# Mutating a minibinder against an Agrobacterium ArsR/SmtB family transcription factor

Target sequence: MPKYSFDPLLAADLVDALANCQRFKIVSMLRDGEMDVKSITAELDMAQSAVSQHLKKLRDTKVLKTRRDAQTIFYSVANRSAITLIDAAVEAMSSPPTTPSVMFGPHLPKALMEPLVTRA

Starting binder sequence: PTFLELPERATRLADEYEEPLIDVRTMFEIVDYDRERRAAAGEGGPDEVSPEMLRELIAVMDEHDPALRRRLSEESFAEYRRIRELLRELAAQ

Folding the sequences together gives this model.
């Protein structure tokens, strides 16, 4: 059983790990399974030497984990909260800002609520 | 010396200790990817590695040298240093 709902320092570290477009892309690519280092490198549009630095950052922050099979190293998501955070970011960027509802109250319960409530 | 035997030698070190060697092995795989890509494009021979990639791999190995000195056995650390020296020789060609 978890001892608490969240740790602010761990949450900040997770956000920081994903606050780079290349690391965001790496974690997104690994959503549904593992990839070997050569496959990850082939998918990134960046200097190849810098890929190792991003992978190190993601491993150090426990977002990714590795598995060895002989000479091959596979990367996969260790902390699924990273995927949840990516999904939330994508949702936020895709949705228009929500207009605040100031009519939410117990004044008149009946017909005045329906036009606003049915907009979903 | 050739680059092609060095990834396997680095892999054997990982049997003793993994964490800093994961970075080193990751960089080896990236360098090997670049070698394969260049060979397929006709930009180099099958065991030819760009000097830029060799220098970057050496830099990663330099970064981890103090941690691996503490963590590896004397024999394994000597092999780590030997591999890096061979990479330096290749980069000097």

All structures and binding effects described here come from computation, not from experiment.

## E63M + H64W

This variant, mutated in the binder's third helix, outperforms the starting sequence in silico. Both original residues only graze the target's K56. W64 now rests against that lysine, while M63 makes no lasting contact. The larger ring may offer the lysine's aliphatic stem more surface, though neither mutation is tested alone. The variant becomes the parent sequence.

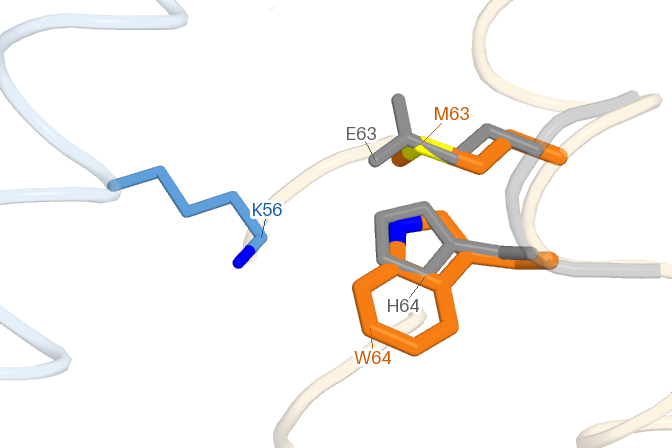
E63M + H64W near target K56, with old side chains in gray, new ones in orange and target residues in blue. Each close-up shows one of several predicted models, with close polar atoms joined by dashes; the text follows the consensus of the predictions, so the two can differ.

## Y33L

Y33L, in the second helix, underperforms the parent sequence by a wide margin in silico. Tyrosine lies against the target's K38, T41, A42 and Q48. Leucine keeps the first three but loses Q48, which suggests it is too short to span the patch.

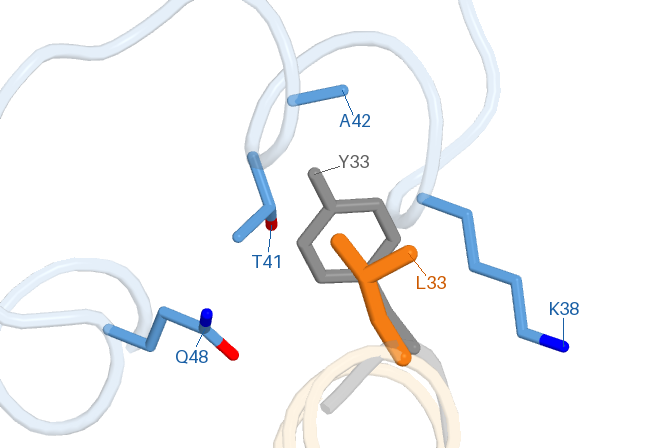
Y33L with target K38, T41, A42 and Q48.

## I30M

In silico, I30M underperforms badly. The isoleucine, also in the second helix, nestles among the target's V37, Q48, V51 and S52. With methionine, the complex cannot be modelled reliably. Both side chains are hydrophobic, so the site may depend on isoleucine's compact, branched shape.

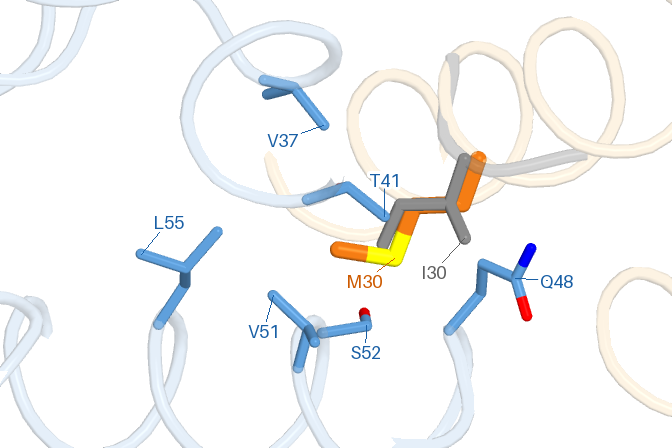
I30M with target V37, T41, Q48, V51, S52 and L55.

## M27F

One helical turn away, M27F also heavily underperforms in silico. Methionine touches the target's S49, and phenylalanine touches both S49 and S52. The added contact does not explain the decline, though a rigid ring may sit poorly against these small polar residues.

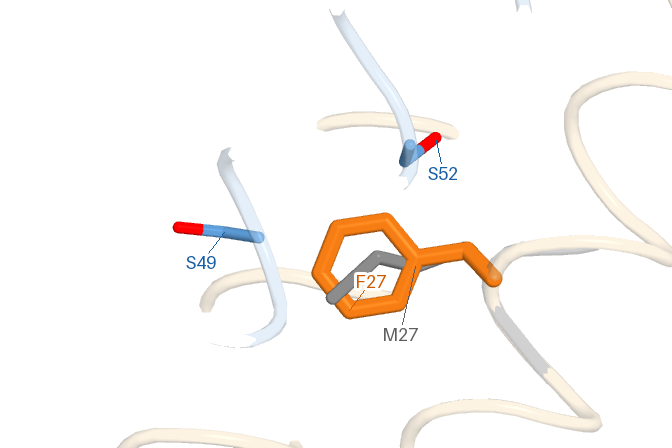
M27F with target S49 and S52.

## R25M

R25M, in the second helix, outperforms the parent sequence in silico. Arginine hydrogen-bonds to the backbone of the target's Q71 and contacts I73, but also lies against the positively charged R68. Methionine contacts all three without a charge, and relief of repulsion plausibly outweighs the lost hydrogen bond. Elsewhere, binder P7 and T11 gain contacts with target Q71 and A70, respectively, while binder E19 loses its salt bridge to target R59. The parent sequence now includes M25.

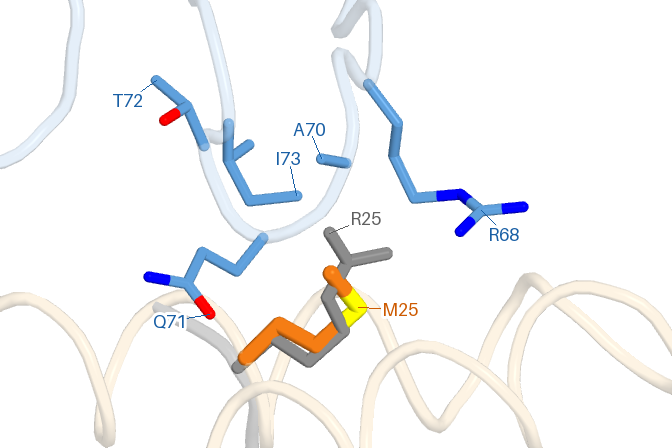
R25M with target R68, A70, Q71, T72 and I73.

## D15A + M25Y + I30L

Together, these mutations fall far behind, underperforming the parent sequence in silico. D15A removes a salt bridge from the first helix to the target's R68, and binder E18 loses its bridge to the same arginine. Y25 keeps target R68 and I73 but gives up Q71, while L30 adds target T41 to isoleucine's contacts. Weaker charge pairing is a possible cause, but the three effects are entangled.

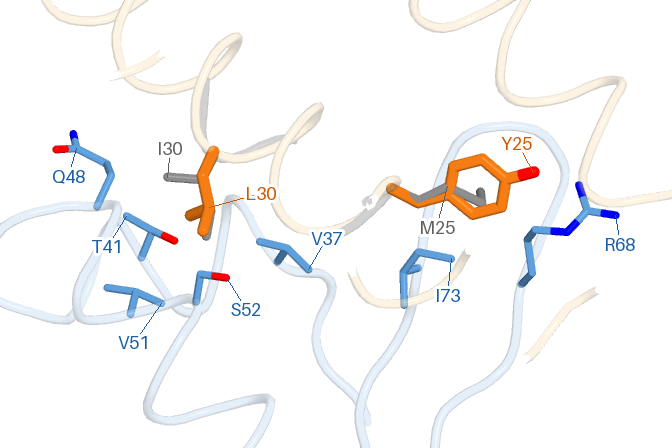
M25Y and I30L with target V37, T41, Q48, V51, S52, R68 and I73.

## I30L

Alone, I30L underperforms in silico, though less severely than the triple mutant. Leucine again retains isoleucine's partners and adds the target's T41, while the salt bridge from binder E18 to target R68 disappears. Moving the side chain's branch point seems enough to disturb the fit, despite the extra contact.

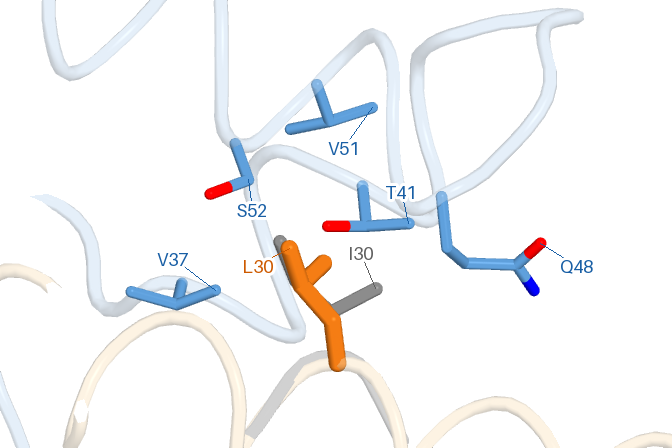
I30L with target V37, T41, Q48, V51 and S52.

## E29A + E36K

This second-helix pair markedly underperforms in silico. A29 still touches the target's V37, as glutamate does. K36, however, replaces a salt bridge to the target's K38 with two neighboring positive charges, and binder D32 loses its own bridge to K38. Repulsion is a likely contributor, although E36K is not isolated.

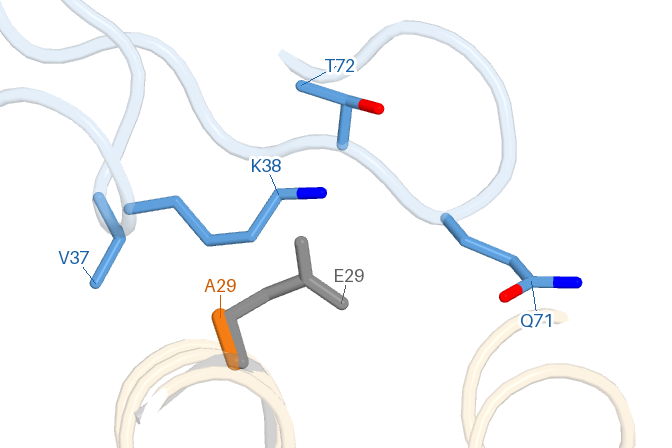
E29A with target V37, K38, Q71 and T72.

## M53F + E56D

With these two third-helix mutations, the binder underperforms sharply in silico. F53 meets the target's Q48 just as methionine does, while the shorter D56 scarcely reaches target S49. Binder D34 loses contact with Q48, and binder D23 gains a salt bridge to target K56. These modest shifts leave the size of the drop unexplained.

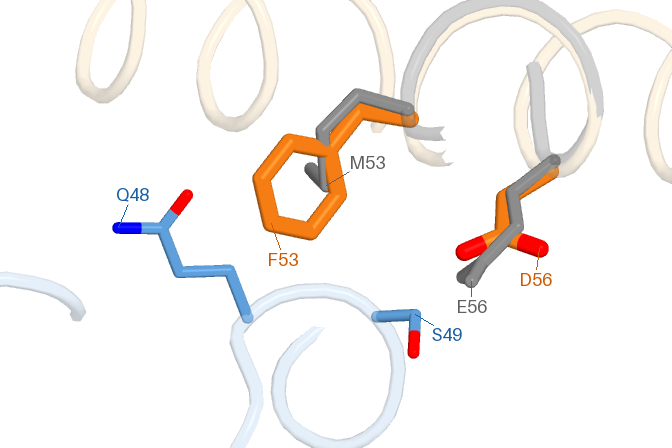
M53F + E56D with target Q48 and S49.

## I30R + M53Q

I30R + M53Q greatly underperforms the parent sequence in silico. The original hydrophobic residues both touch the target's Q48, but the variant yields no trustworthy binding geometry. A long, charged arginine probably suits the site at target V37 and V51 poorly, though Q53 may share responsibility.

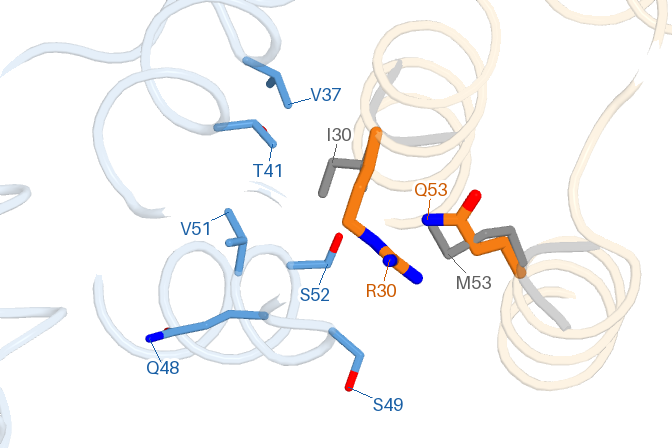
I30R + M53Q with target V37, T41, Q48, S49, V51 and S52.

## E18S + I30H + E36Q

This variant likewise underperforms severely in silico, and its placement on the target is uncertain. It removes the acids that pair with target R68 (E18, in a binder loop) and target K38 (binder E36), and puts a polar ring at position 30. Any of these changes could contribute.

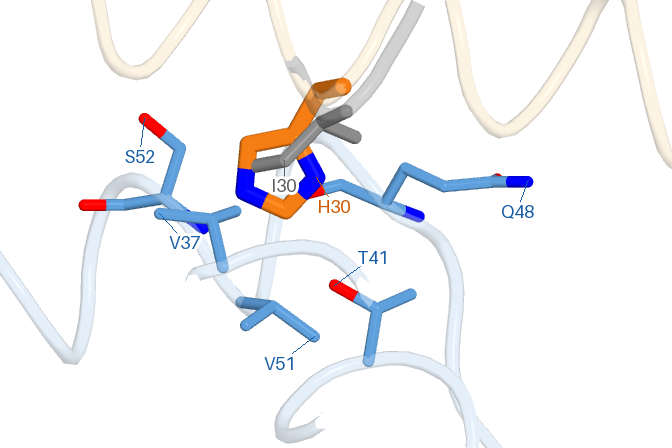
I30H with target V37, T41, Q48, V51 and S52.

## M27K + Y33L

The combination underperforms the parent sequence in silico. K27 only brushes the target's S49 and S52, loosening methionine's contact with S49, and L33 loses target A42 and Q48. Binder E19 regains its salt bridge to target R59. The decline is smaller than for Y33L alone, but the parent sequence has changed since then, so K27 cannot be credited with a rescue.

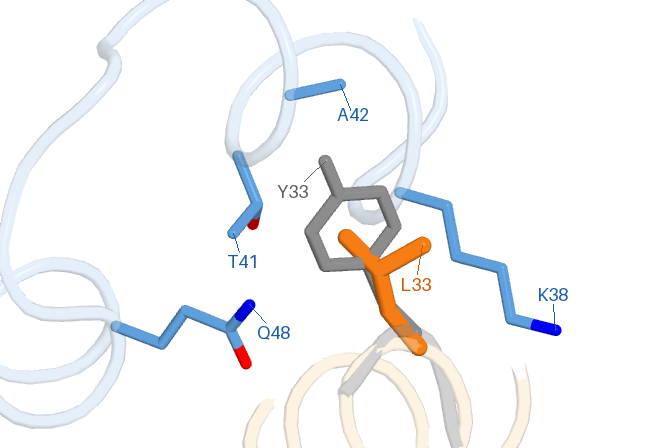
Y33L with target K38, T41, A42 and Q48.

## P7Q

P7Q, in the first helix, outperforms in silico. Both proline and glutamine contact the target's Q71, and the differences appear nearby. Binder A14 gains a backbone hydrogen bond with target R68, binder E18 settles against that arginine as M25 leaves it, and binder E29 reaches Q71. Replacing the rigid proline may let the helix seat more comfortably. Q7 joins the parent sequence.

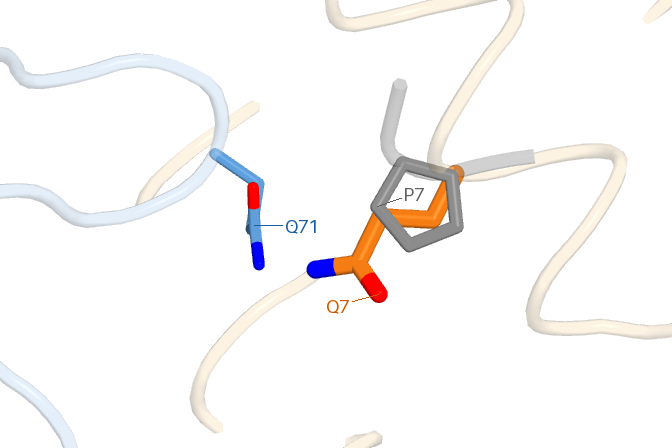
P7Q with target Q71.

## E56A + M63E + W64Q

In silico, this third-helix variant outperforms the parent sequence. A56 keeps glutamate's contact with the target's S49. By this stage M63 touches target K56 and W64 only skims it, and both replacements make just glancing contact. Binder I22, M27 and M53 gain contacts with target I73, S52 and S49, respectively. The small alanine may allow a closer approach, but its contribution is not isolated. All three mutations are carried forward.

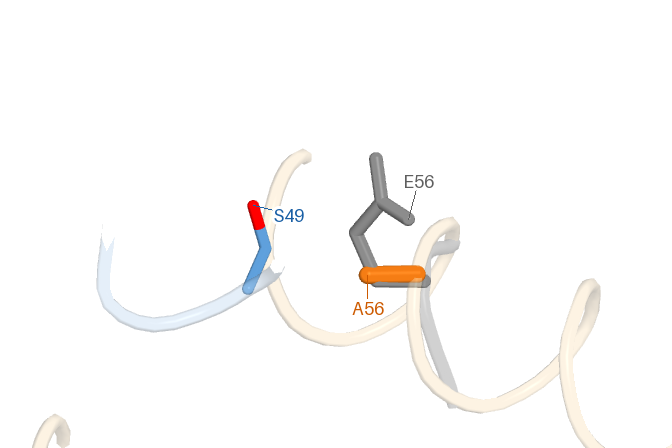
E56A with target S49.

## E18K + E29L + E36S

These mutations cause the binder to underperform substantially in silico. K18 and S36 no longer engage the target, forfeiting salt bridges to its R68 and K38. L29 keeps target V37 and trades Q71 for I73. Binder D23 also loses its bridge to target K56, so reduced charge complementarity is a reasonable reading.

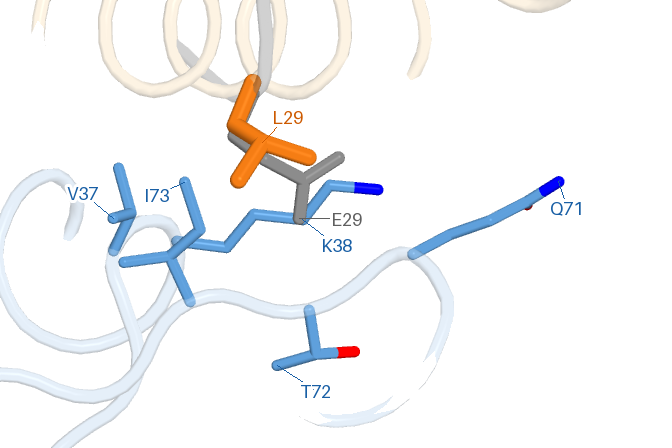
E29L with target V37, K38, Q71, T72 and I73.

## E19R

Reversing this charge at the start of the second helix makes the binder underperform steeply in silico. Glutamate pairs with the target's R59, whereas arginine lies near the target's positive K62, and binder I22 loses contact with target I73. Since R25M succeeds despite losing the same salt bridge, the added positive charge may matter more than the missing pair.

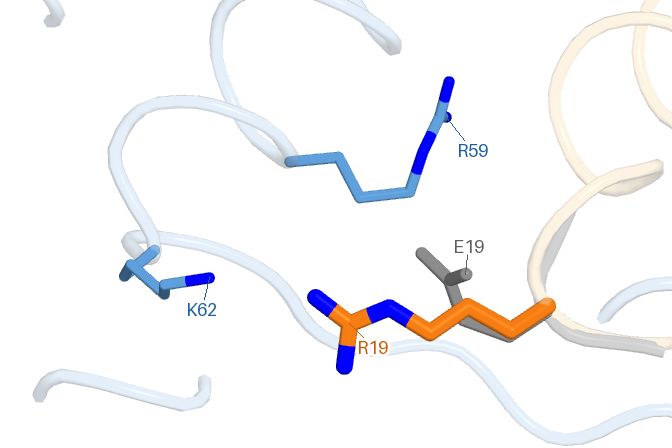
E19R with target R59 and K62.

## What the predictions favor against this target

The best design carries P7Q + R25M + E56A + H64Q, with position 63 restored to glutamate. It far outperforms the starting sequence in silico, and its interface is predicted with confidence.

Final binder sequence: PTFLELQERATRLADEYEEPLIDVMTMFEIVDYDRERRAAAGEGGPDEVSPEMLRALIAVMDEQDPALRRRLSEESFAEYRRIRELLRELAAQ

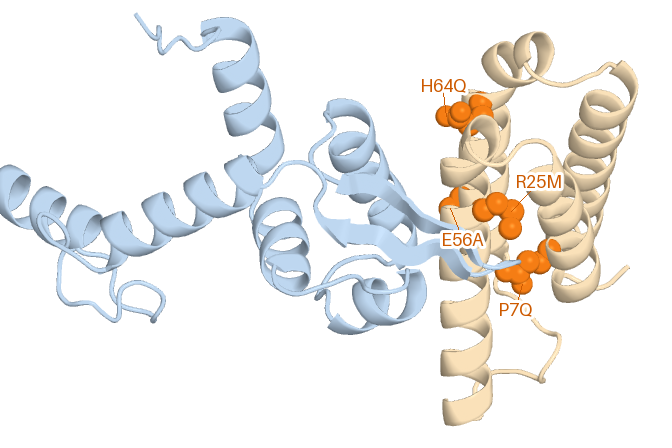
The final complex, with the target in pale blue, the binder in pale orange and side chains that differ from the start as orange spheres.

The binder's second helix carries most of the modelled interface. The predictions favor isoleucine at position 30 against target V37 and V51, tyrosine at 33 reaching from target K38 to Q48, and flexible methionine at 27 beside target S49 and S52. Binder T26 adds a hydrogen bond to target Y75.

Around these contacts, the target's basic residues call for acidic partners: D15 and E18 for R68, E19 and D23 for R59, D23 also for K56, and D32 and E36 for K38. Uncharged methionine is preferred over arginine at binder position 25, and glutamine over proline at 7. Alanine suffices at 56, and a large ring at 64 proves dispensable.

The predictions argue against placing positive charge near the target's basic residues, stripping away the binder's interface acids, shortening Y33, putting phenylalanine at 27 or replacing I30, even with a side chain that touches more of the target.